Side-chain changes at the interface of a minibinder with a Streptomyces beta/gamma crystallin

A surface that mixes carboxylates with exposed hydrophobic groups poses a twofold problem: a binder has to replace the water around the charges with polar partners while covering the nonpolar patches between them. The site considered here, on a beta/gamma crystallin from Streptomyces, is such a surface, built from strands and loops.

Target sequence: MDMKTKRAGFVAAAALAAAFTLAPSASAEGSWSSSISNWKGGDESRRWTDNHNDAASTTVSFSGCSFGGPSSVTLELDRVRDFLPDVSHGQRSNSCNTVSWGEIKTSGQFYFIFIGSTRLSVNSVVTRY

The starting design is a helical minibinder of 63 residues: MSFAEARARFYPLYQRLRREGIGSPEELYDAFRRFIRRAAAEQGQRFSNEEIFEFFRRFMASL

Computed backbone of the complex, before any changes:
Amino acid sequence: MDMKTKRAGFVAAAALAAAFTLAPSASAEGSWSSSISNWKGGDESRRWTDNHNDAASTTVSFSGCSFGGPSSVTLELDRVRDFLPDVSHGQRSNSCNTVSWGEIKTSGQFYFIFIGSTRLSVNSVVTRY
Amino acid sequence: MSFAEARARFYPLYQRLRREGIGSPEELYDAFRRFIRRAAAEQGQRFSNEEIFEFFRRFMASL
Repeated sequence: MDMKTKRAGFVAAAALAAAFTLAPSASAEGSWSSSISNWKGGDESRRWTDNHNDAASTTVSFSGCSFGGPSSVTLELDRVRDFLPDVSHGQRSNSCNTVSWGEIKTSGQFYFIFIGSTRLSVNSVVTRY
Repeated sequence: MSFAEARARFYPLYQRLRREGIGSPEELYDAFRRFIRRAAAEQGQRFSNEEIFEFFRRFMASL
């Protein structure tokens, strides 16, 4: 029920939950910035393409956060594969700061997932890759 | 959440996607994945990426 209200969502399917808050992204190659408004657990960012051109770390920086109670939220970095399950690159706890998955040595399309039981809003989200 | 429940709950969204002309496997998978994650989280559950993908394959085969 709660999940479906915005699912119409598919418009935004790939993008909408995250896209309401992240698209169009103000990004150049290697980073993008946006905001998050009222995400629920399971909500995902937009996807981005990392071509692995340099050894830059993949990071997600939050500022201006509302976690709905907790002092941090869990983010998981995933990579999409054609006709195969997505690959998890692990979870990080973000306490309205910058979290890093280090250098990701695989090229592809990535996104992060909010894992939590409260609502998440963030005034400034910056993903670098 | 069982596959039967997942199918029953996702099917209305699938029908809406079809009416809006959205039907590529990539677009449907993206919508299905987001649905499963949200629905599972509401029940205090978390599906592995493999489980999500398998449910998606079963969903497509059931159409």

Every structure and outcome described here is a computational prediction, and none has been measured.

The target's strands present E76, D78, Y111, I113 and I115. One loop carries K40, D43, E44 and R47, and another holds the hydrophobic F83, L84 and P85 between D82 and D86. In the starting design, binder helix 2 meets target carboxylates with R33, R34, R37 and R38, the following loop supplies R46, and helix 3 adds N49, E50 and F53. Each variant is made from the best design so far and compared with it.

For R38I/R46F, the predicted effect is strongly negative. Binder R38 forms a salt bridge with target D43 and lies against K40, whereas isoleucine only grazes that loop. At binder position 46, phenylalanine still rests on target I115 but cannot pair with E76. The binder shifts, and its Y29 leaves target D86. Losing the salt bridges is a plausible cause, although the two mutations cannot be separated.

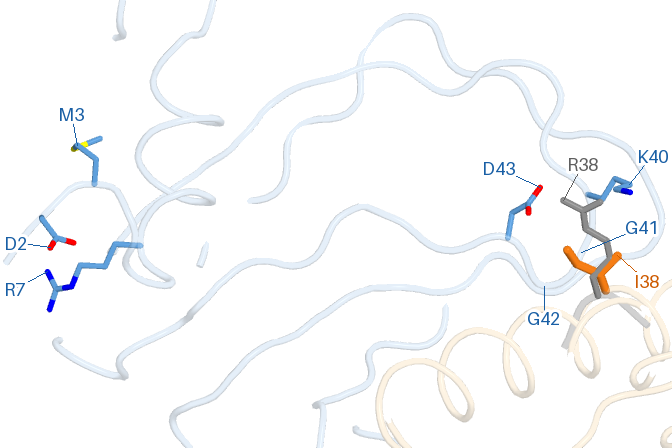
R38I near target K40, G41, G42 and D43, with the old side chain in gray, the new one in orange and target residues in blue. Dashes in these pictures mark polar contacts in a single prediction; some don't hold up in repeat predictions, and the text doesn't count them.

Y29R/R38M, both in helix 2, has a negative predicted effect. Binder Y29 lies against target D86 and hydrogen-bonds to it; arginine instead makes a salt bridge there and bonds to the target backbone at R81 and L84. Methionine at 38 gives up the salt bridge to target D43, and the binder moves. The new polar contacts apparently do not make up for what is lost.

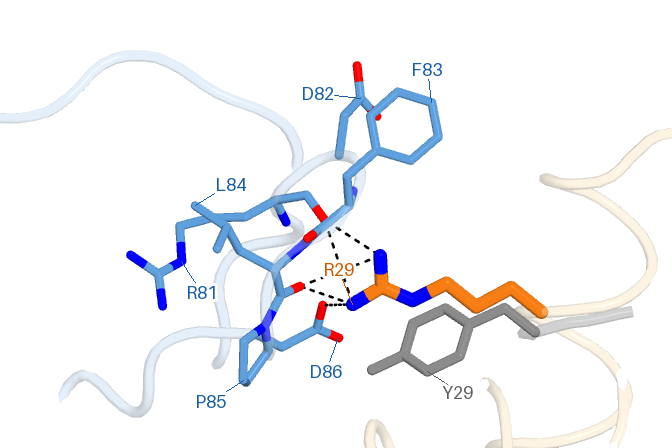
Y29R beside the target loop from R81 to D86.

With L17F/E50F, the predicted effect is negative. Binder L17, in helix 1, has no consistent partner, while phenylalanine reaches target F10, outside the main site. In helix 3, E50 rests on target P85, which its replacement scarcely reaches in the shifted complex. A more hydrophobic side chain does not necessarily fit a proline better.

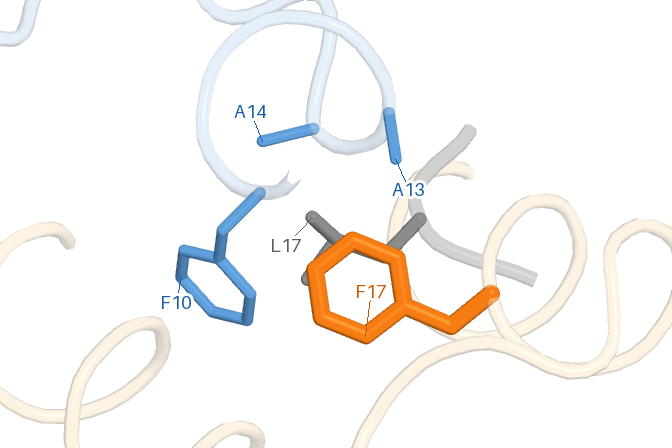
L17F with target F10, A13 and A14.

The predicted effect of R9Y/R38D is strongly negative. The variant cannot be placed reliably on the target, so its contacts are unknown. Binder R9, in helix 1, has no regular contact to lose. Aspartate at 38, however, would face target D43 with a like charge where arginine makes a salt bridge, which may explain the result.

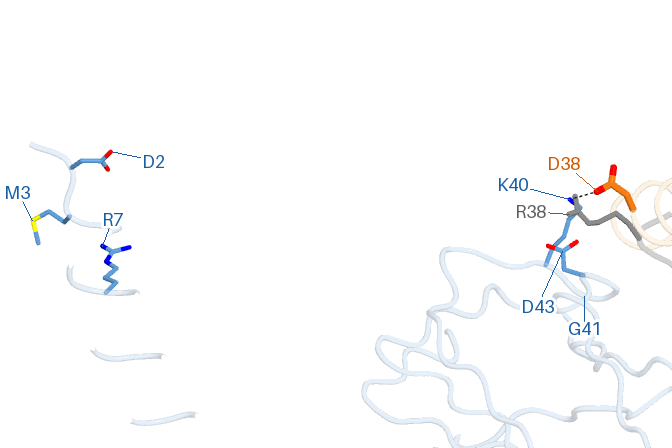
R38D near target K40, G41 and D43.

L13Y/F35H gives a strongly negative predicted effect. Neither position, in helices 1 and 2 respectively, has a lasting target contact before or after. Yet the binder shifts, its R34 loses a hydrogen bond to the backbone of target E44, and its R37 comes away from target Y111. More polar side chains may disturb the packing of the binder's own helices, but direct contacts offer no explanation.

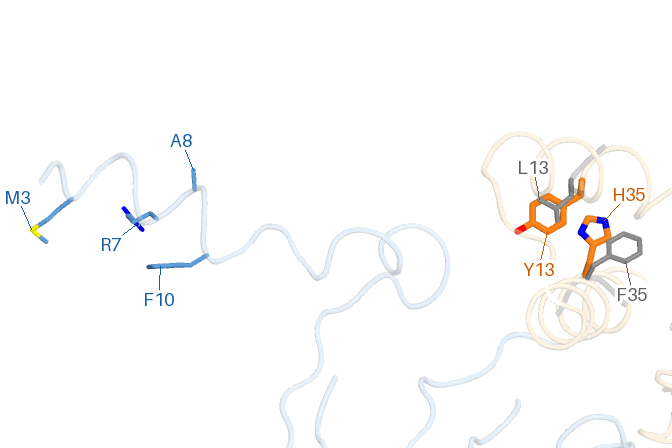
L13Y and F35H with target M3, R7, A8 and F10.

For A40L/R46S, the effect is predicted to be negative. Binder position 40, in helix 2, has no stable partner as either residue. Serine at 46 appears too short to replace arginine, losing both the salt bridge to target E76 and the packing against I115. The binder also shifts, separating its Y29 from target D86.

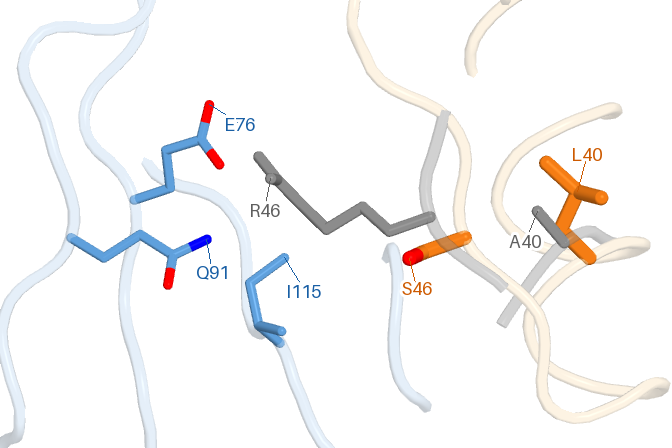
R46S and A40L with target E76, Q91 and I115.

E20R/E26N has a positive predicted effect. Binder position 20, in helix 1, makes no persistent contact in either form, and N26, in helix 2, only brushes target D82, where glutamate had no regular contact. The binder repositions, and its R34 loses the bond to the backbone of target E44. These contacts explain little, but removing two carboxylates and adding a positive charge may suit the acidic site at longer range. Both mutations are carried forward.

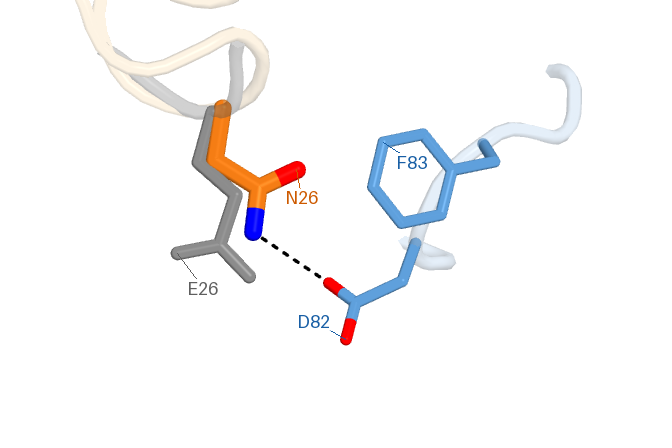
E26N near target D82 and F83, with the old binder superimposed on the new pose.

With Y29A/F55Y, the predicted effect is negative. Alanine removes the hydrogen bond and packing between binder Y29 and target D86, while position 55, in helix 3, stays out of steady contact. Binder A41 gains contact with target G41, but binder R34 and R37 lose contacts with the target's S45 backbone and Y111 respectively. Either mutation could be responsible.

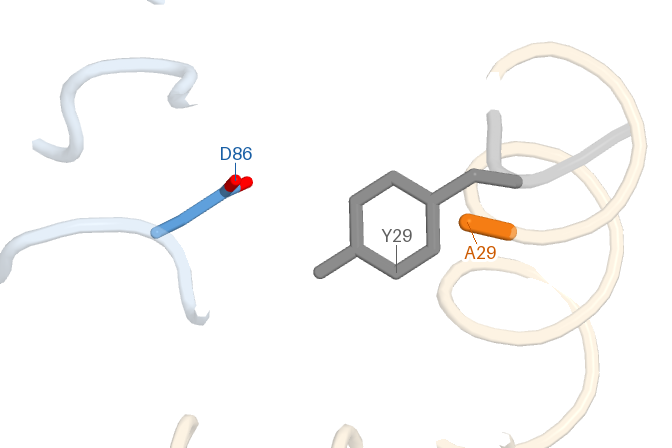
Y29A beside target D86.

The predicted effect of R46H/F47L, in the loop between helices 2 and 3, is positive. Histidine replaces the salt bridge to target E76 with a hydrogen bond and still lies against I115. It thus fills both roles of arginine, where phenylalanine fills one and serine neither, which may be why it suits this position. Binder residue 47 has no consistent target contact, though it could contribute indirectly. Elsewhere, binder N26 settles against target F83 and binder A41 against target G41, while binder Y29 loses its hold on target D86. Both mutations join the best design so far.

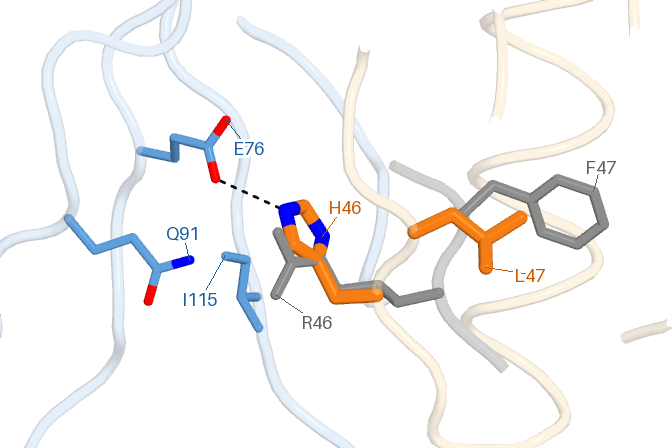
R46H and F47L with target E76, Q91 and I115.

D30Q/E50F gives a negative predicted effect. Binder D30, in helix 2, now forms a salt bridge with target R47, which glutamine reduces to a hydrogen bond. Phenylalanine at 50 again makes only glancing contact with target P85. Both changes plausibly loosen the interface.

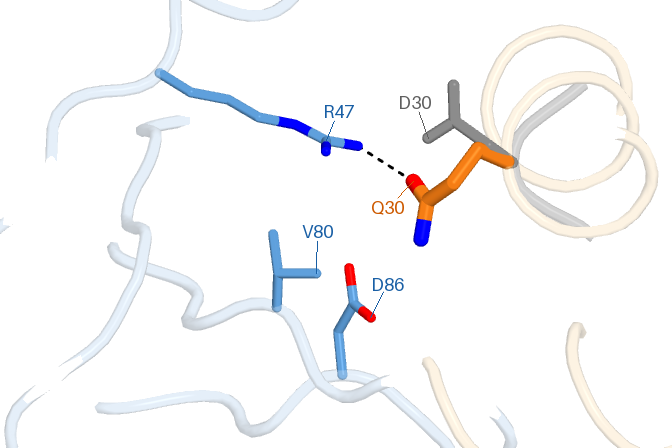
D30Q with target R47, V80 and D86.

For Q15R/Y29A, the predicted effect is positive. Binder Y29 by now only skims target L84, P85 and D86, so alanine, which has no regular contact, sacrifices little. The same mutation in Y29A/F55Y removed a hydrogen bond, suggesting that its cost depends on the surrounding design. Position 15, in helix 1, has no lasting partner, although its new positive charge may complement the acidic site. The contributions are not separable, and both mutations are kept.

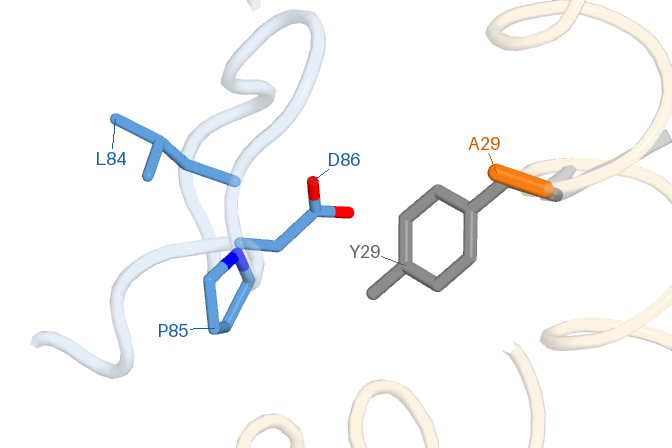
Y29A with target L84, P85 and D86.

D30M/R33K has a strongly negative predicted effect. Methionine lies against target R47 but forfeits the salt bridge of binder D30. Lysine at 33 retains arginine's salt bridges to target E44 and D86 and its hydrogen bond to Y111, but rests on D86 instead of Y111. The lost charge pair and the loss of arginine's packing against the tyrosine may both count.

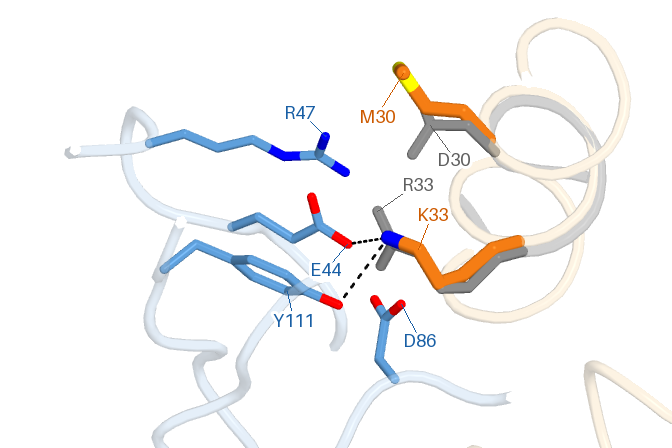
R33K and D30M with target E44, R47, D86 and Y111.

With N26Q/R33K, the effect is predicted to be negative. The longer amide at 26 still touches target D82 and F83, but hydrogen-bonds to D82 instead of the F83 backbone, and binder P25 leaves F83. Lysine keeps its bonds to target E44 and Y111 while losing the D86 salt bridge and the Y111 packing. Both lysine variants suggest that charge alone does not replace arginine's broad guanidinium group.

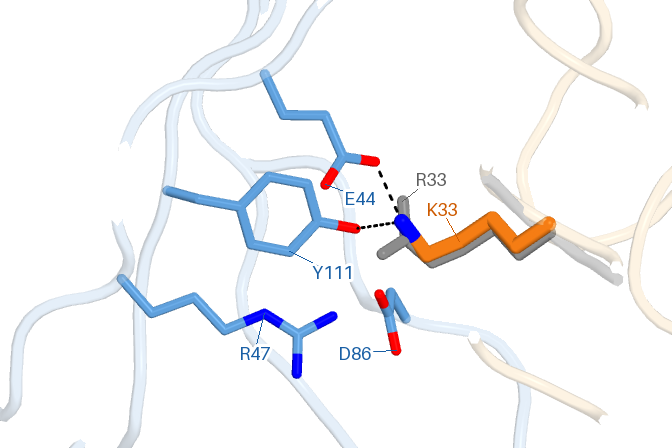
R33K among target E44, R47, D86 and Y111.

The predicted effect of E50D/F53V, in helix 3, is strongly negative, and no dependable model of the complex emerges. In the best design so far, binder F53 covers target F83, L84 and P85, and binder E50 also rests on P85. Shortening both side chains probably leaves this hydrophobic patch poorly covered.

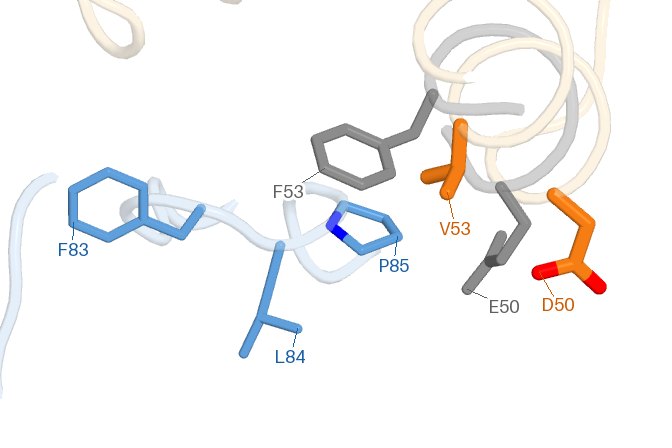
F53V and E50D with target F83, L84 and P85, the variant superimposed on the earlier design's pose.

For P25I/R34S, in helix 2, the predicted effect is roughly neutral. Isoleucine rests on target F83 as proline does. Serine gives up the salt bridge from binder R34 to target E44, perhaps tolerably because binder R33 also pairs with that glutamate, though the two mutations could offset each other. Neither is carried forward.

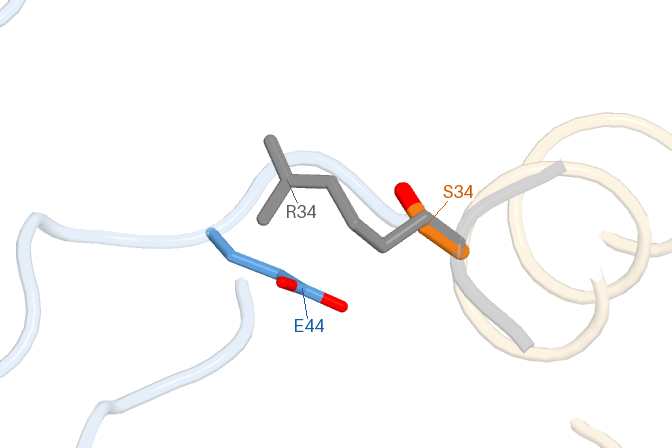
R34S beside target E44.

R38Y/E50W gives a strongly negative predicted effect. Both aromatic residues preserve packing, tyrosine against target K40 and tryptophan against target P85, but the salt bridge to target D43 disappears. Every replacement of binder R38 accompanies a poorer prediction, which points to that charge pair, although each comes with a second mutation.

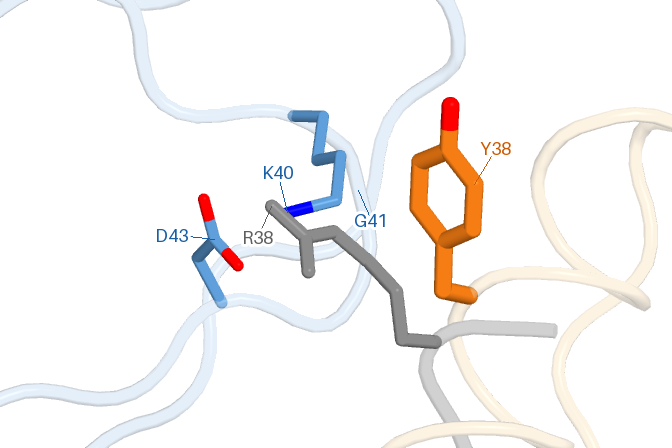
R38Y with target K40, G41 and D43.

With R34K/R37Q, the predicted effect is strongly negative, and the binder's placement becomes uncertain. Lysine preserves the charge that binder R34 offers target E44, whereas glutamine removes the charge of binder R37, which pairs with target D78 and lies against I113. Since a variant with serine at 34 is tolerated, R37Q is the likelier cause.

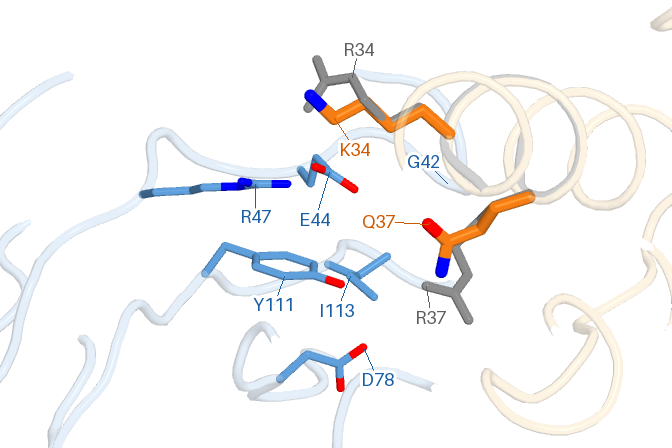
R37Q and R34K with target E44, D78, Y111 and I113, the variant superimposed on the earlier design's pose.

N26Q/F55Y has a negative predicted effect. Glutamine again trades the hydrogen bond to the backbone of target F83 for one to D82, and here binder residues 25 and 26 both lose their packing against F83. The shorter asparagine seems to fit this loop better. Binder position 55 has no regular target contact, but an indirect cost of tyrosine cannot be excluded.

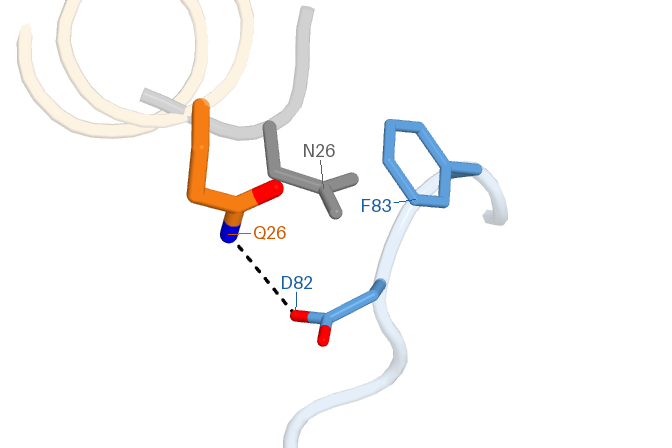
N26Q beside target D82 and F83.

The predicted effect of N26E/N49E is strongly negative, with no well-defined arrangement of the two chains. Binder N49 normally hydrogen-bonds to target D78 and the backbone of D86, while binder N26 lies against target D82 and bonds to the F83 backbone. Glutamate lacks the amide donor and would bring negative charge close to target aspartates at both positions, so repulsion is a reasonable inference.

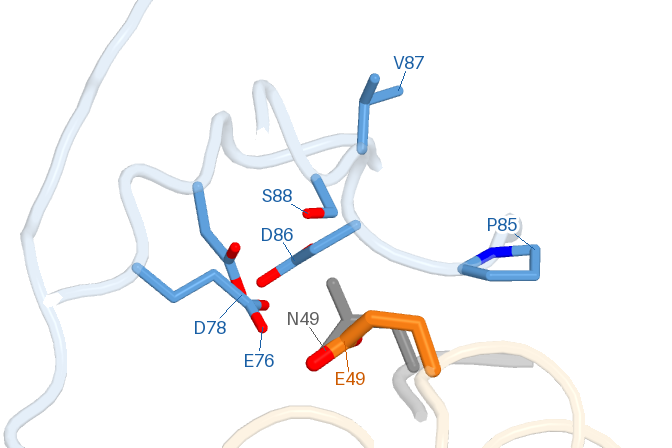
N49E with target E76, D78, P85 and D86, the variant superimposed on the earlier design's pose.

The best design overall carries Q15R/E20R/E26N/Y29A/R46H/F47L. It fares far better than the starting design in the predictions, and its interface is modelled with confidence.

Final sequence: MSFAEARARFYPLYRRLRRRGIGSPNELADAFRRFIRRAAAEQGQHLSNEEIFEFFRRFMASL

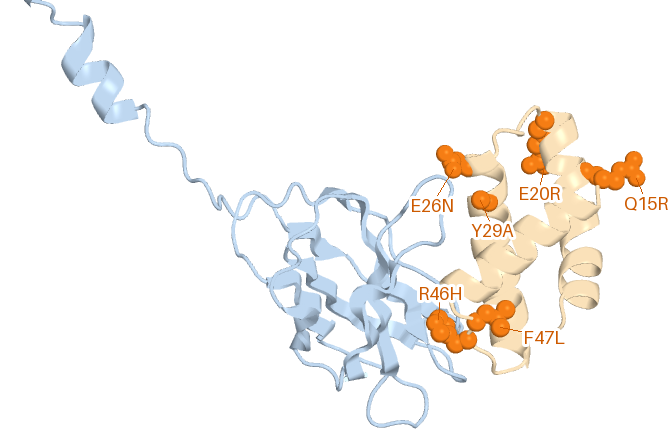
The whole final complex, with the target in pale blue, the binder in pale orange and side chains that differ from the start as orange spheres.

Against this target, the predictions favor a helix that answers the carboxylates with arginines: binder R33 for target E44, D86 and Y111, binder R37 for target D78 and I113, and binder R38 for target D43. Binder D30 supplies the opposite charge for target R47. Around these, they favor side chains that both hydrogen-bond and pack, namely asparagine at 26 for target D82 and F83, histidine at 46 for target E76 and I115, and asparagine at 49 for target D78 and D86. The target's F83–P85 patch appears to need a large hydrophobic partner such as binder F53, with E50 alongside. Binder positions 25 and 34 seem more permissive, as does 29 once it has lost its bond to the target, and added positive charge on helix 1 may help.

Because the mutations come in pairs, these assignments remain inferences. With that limit, the predictions argue against placing new carboxylates beside the target's acidic residues, trading the charge pairs at binder positions 30, 37 and 38 for neutral side chains, shrinking the cover over the hydrophobic loop, and putting aromatic residues at 50 or more polar ones at 13 and 35. They also disfavor variants containing R33K or N26Q, which suggests that this site selects for side-chain length and shape as well as charge.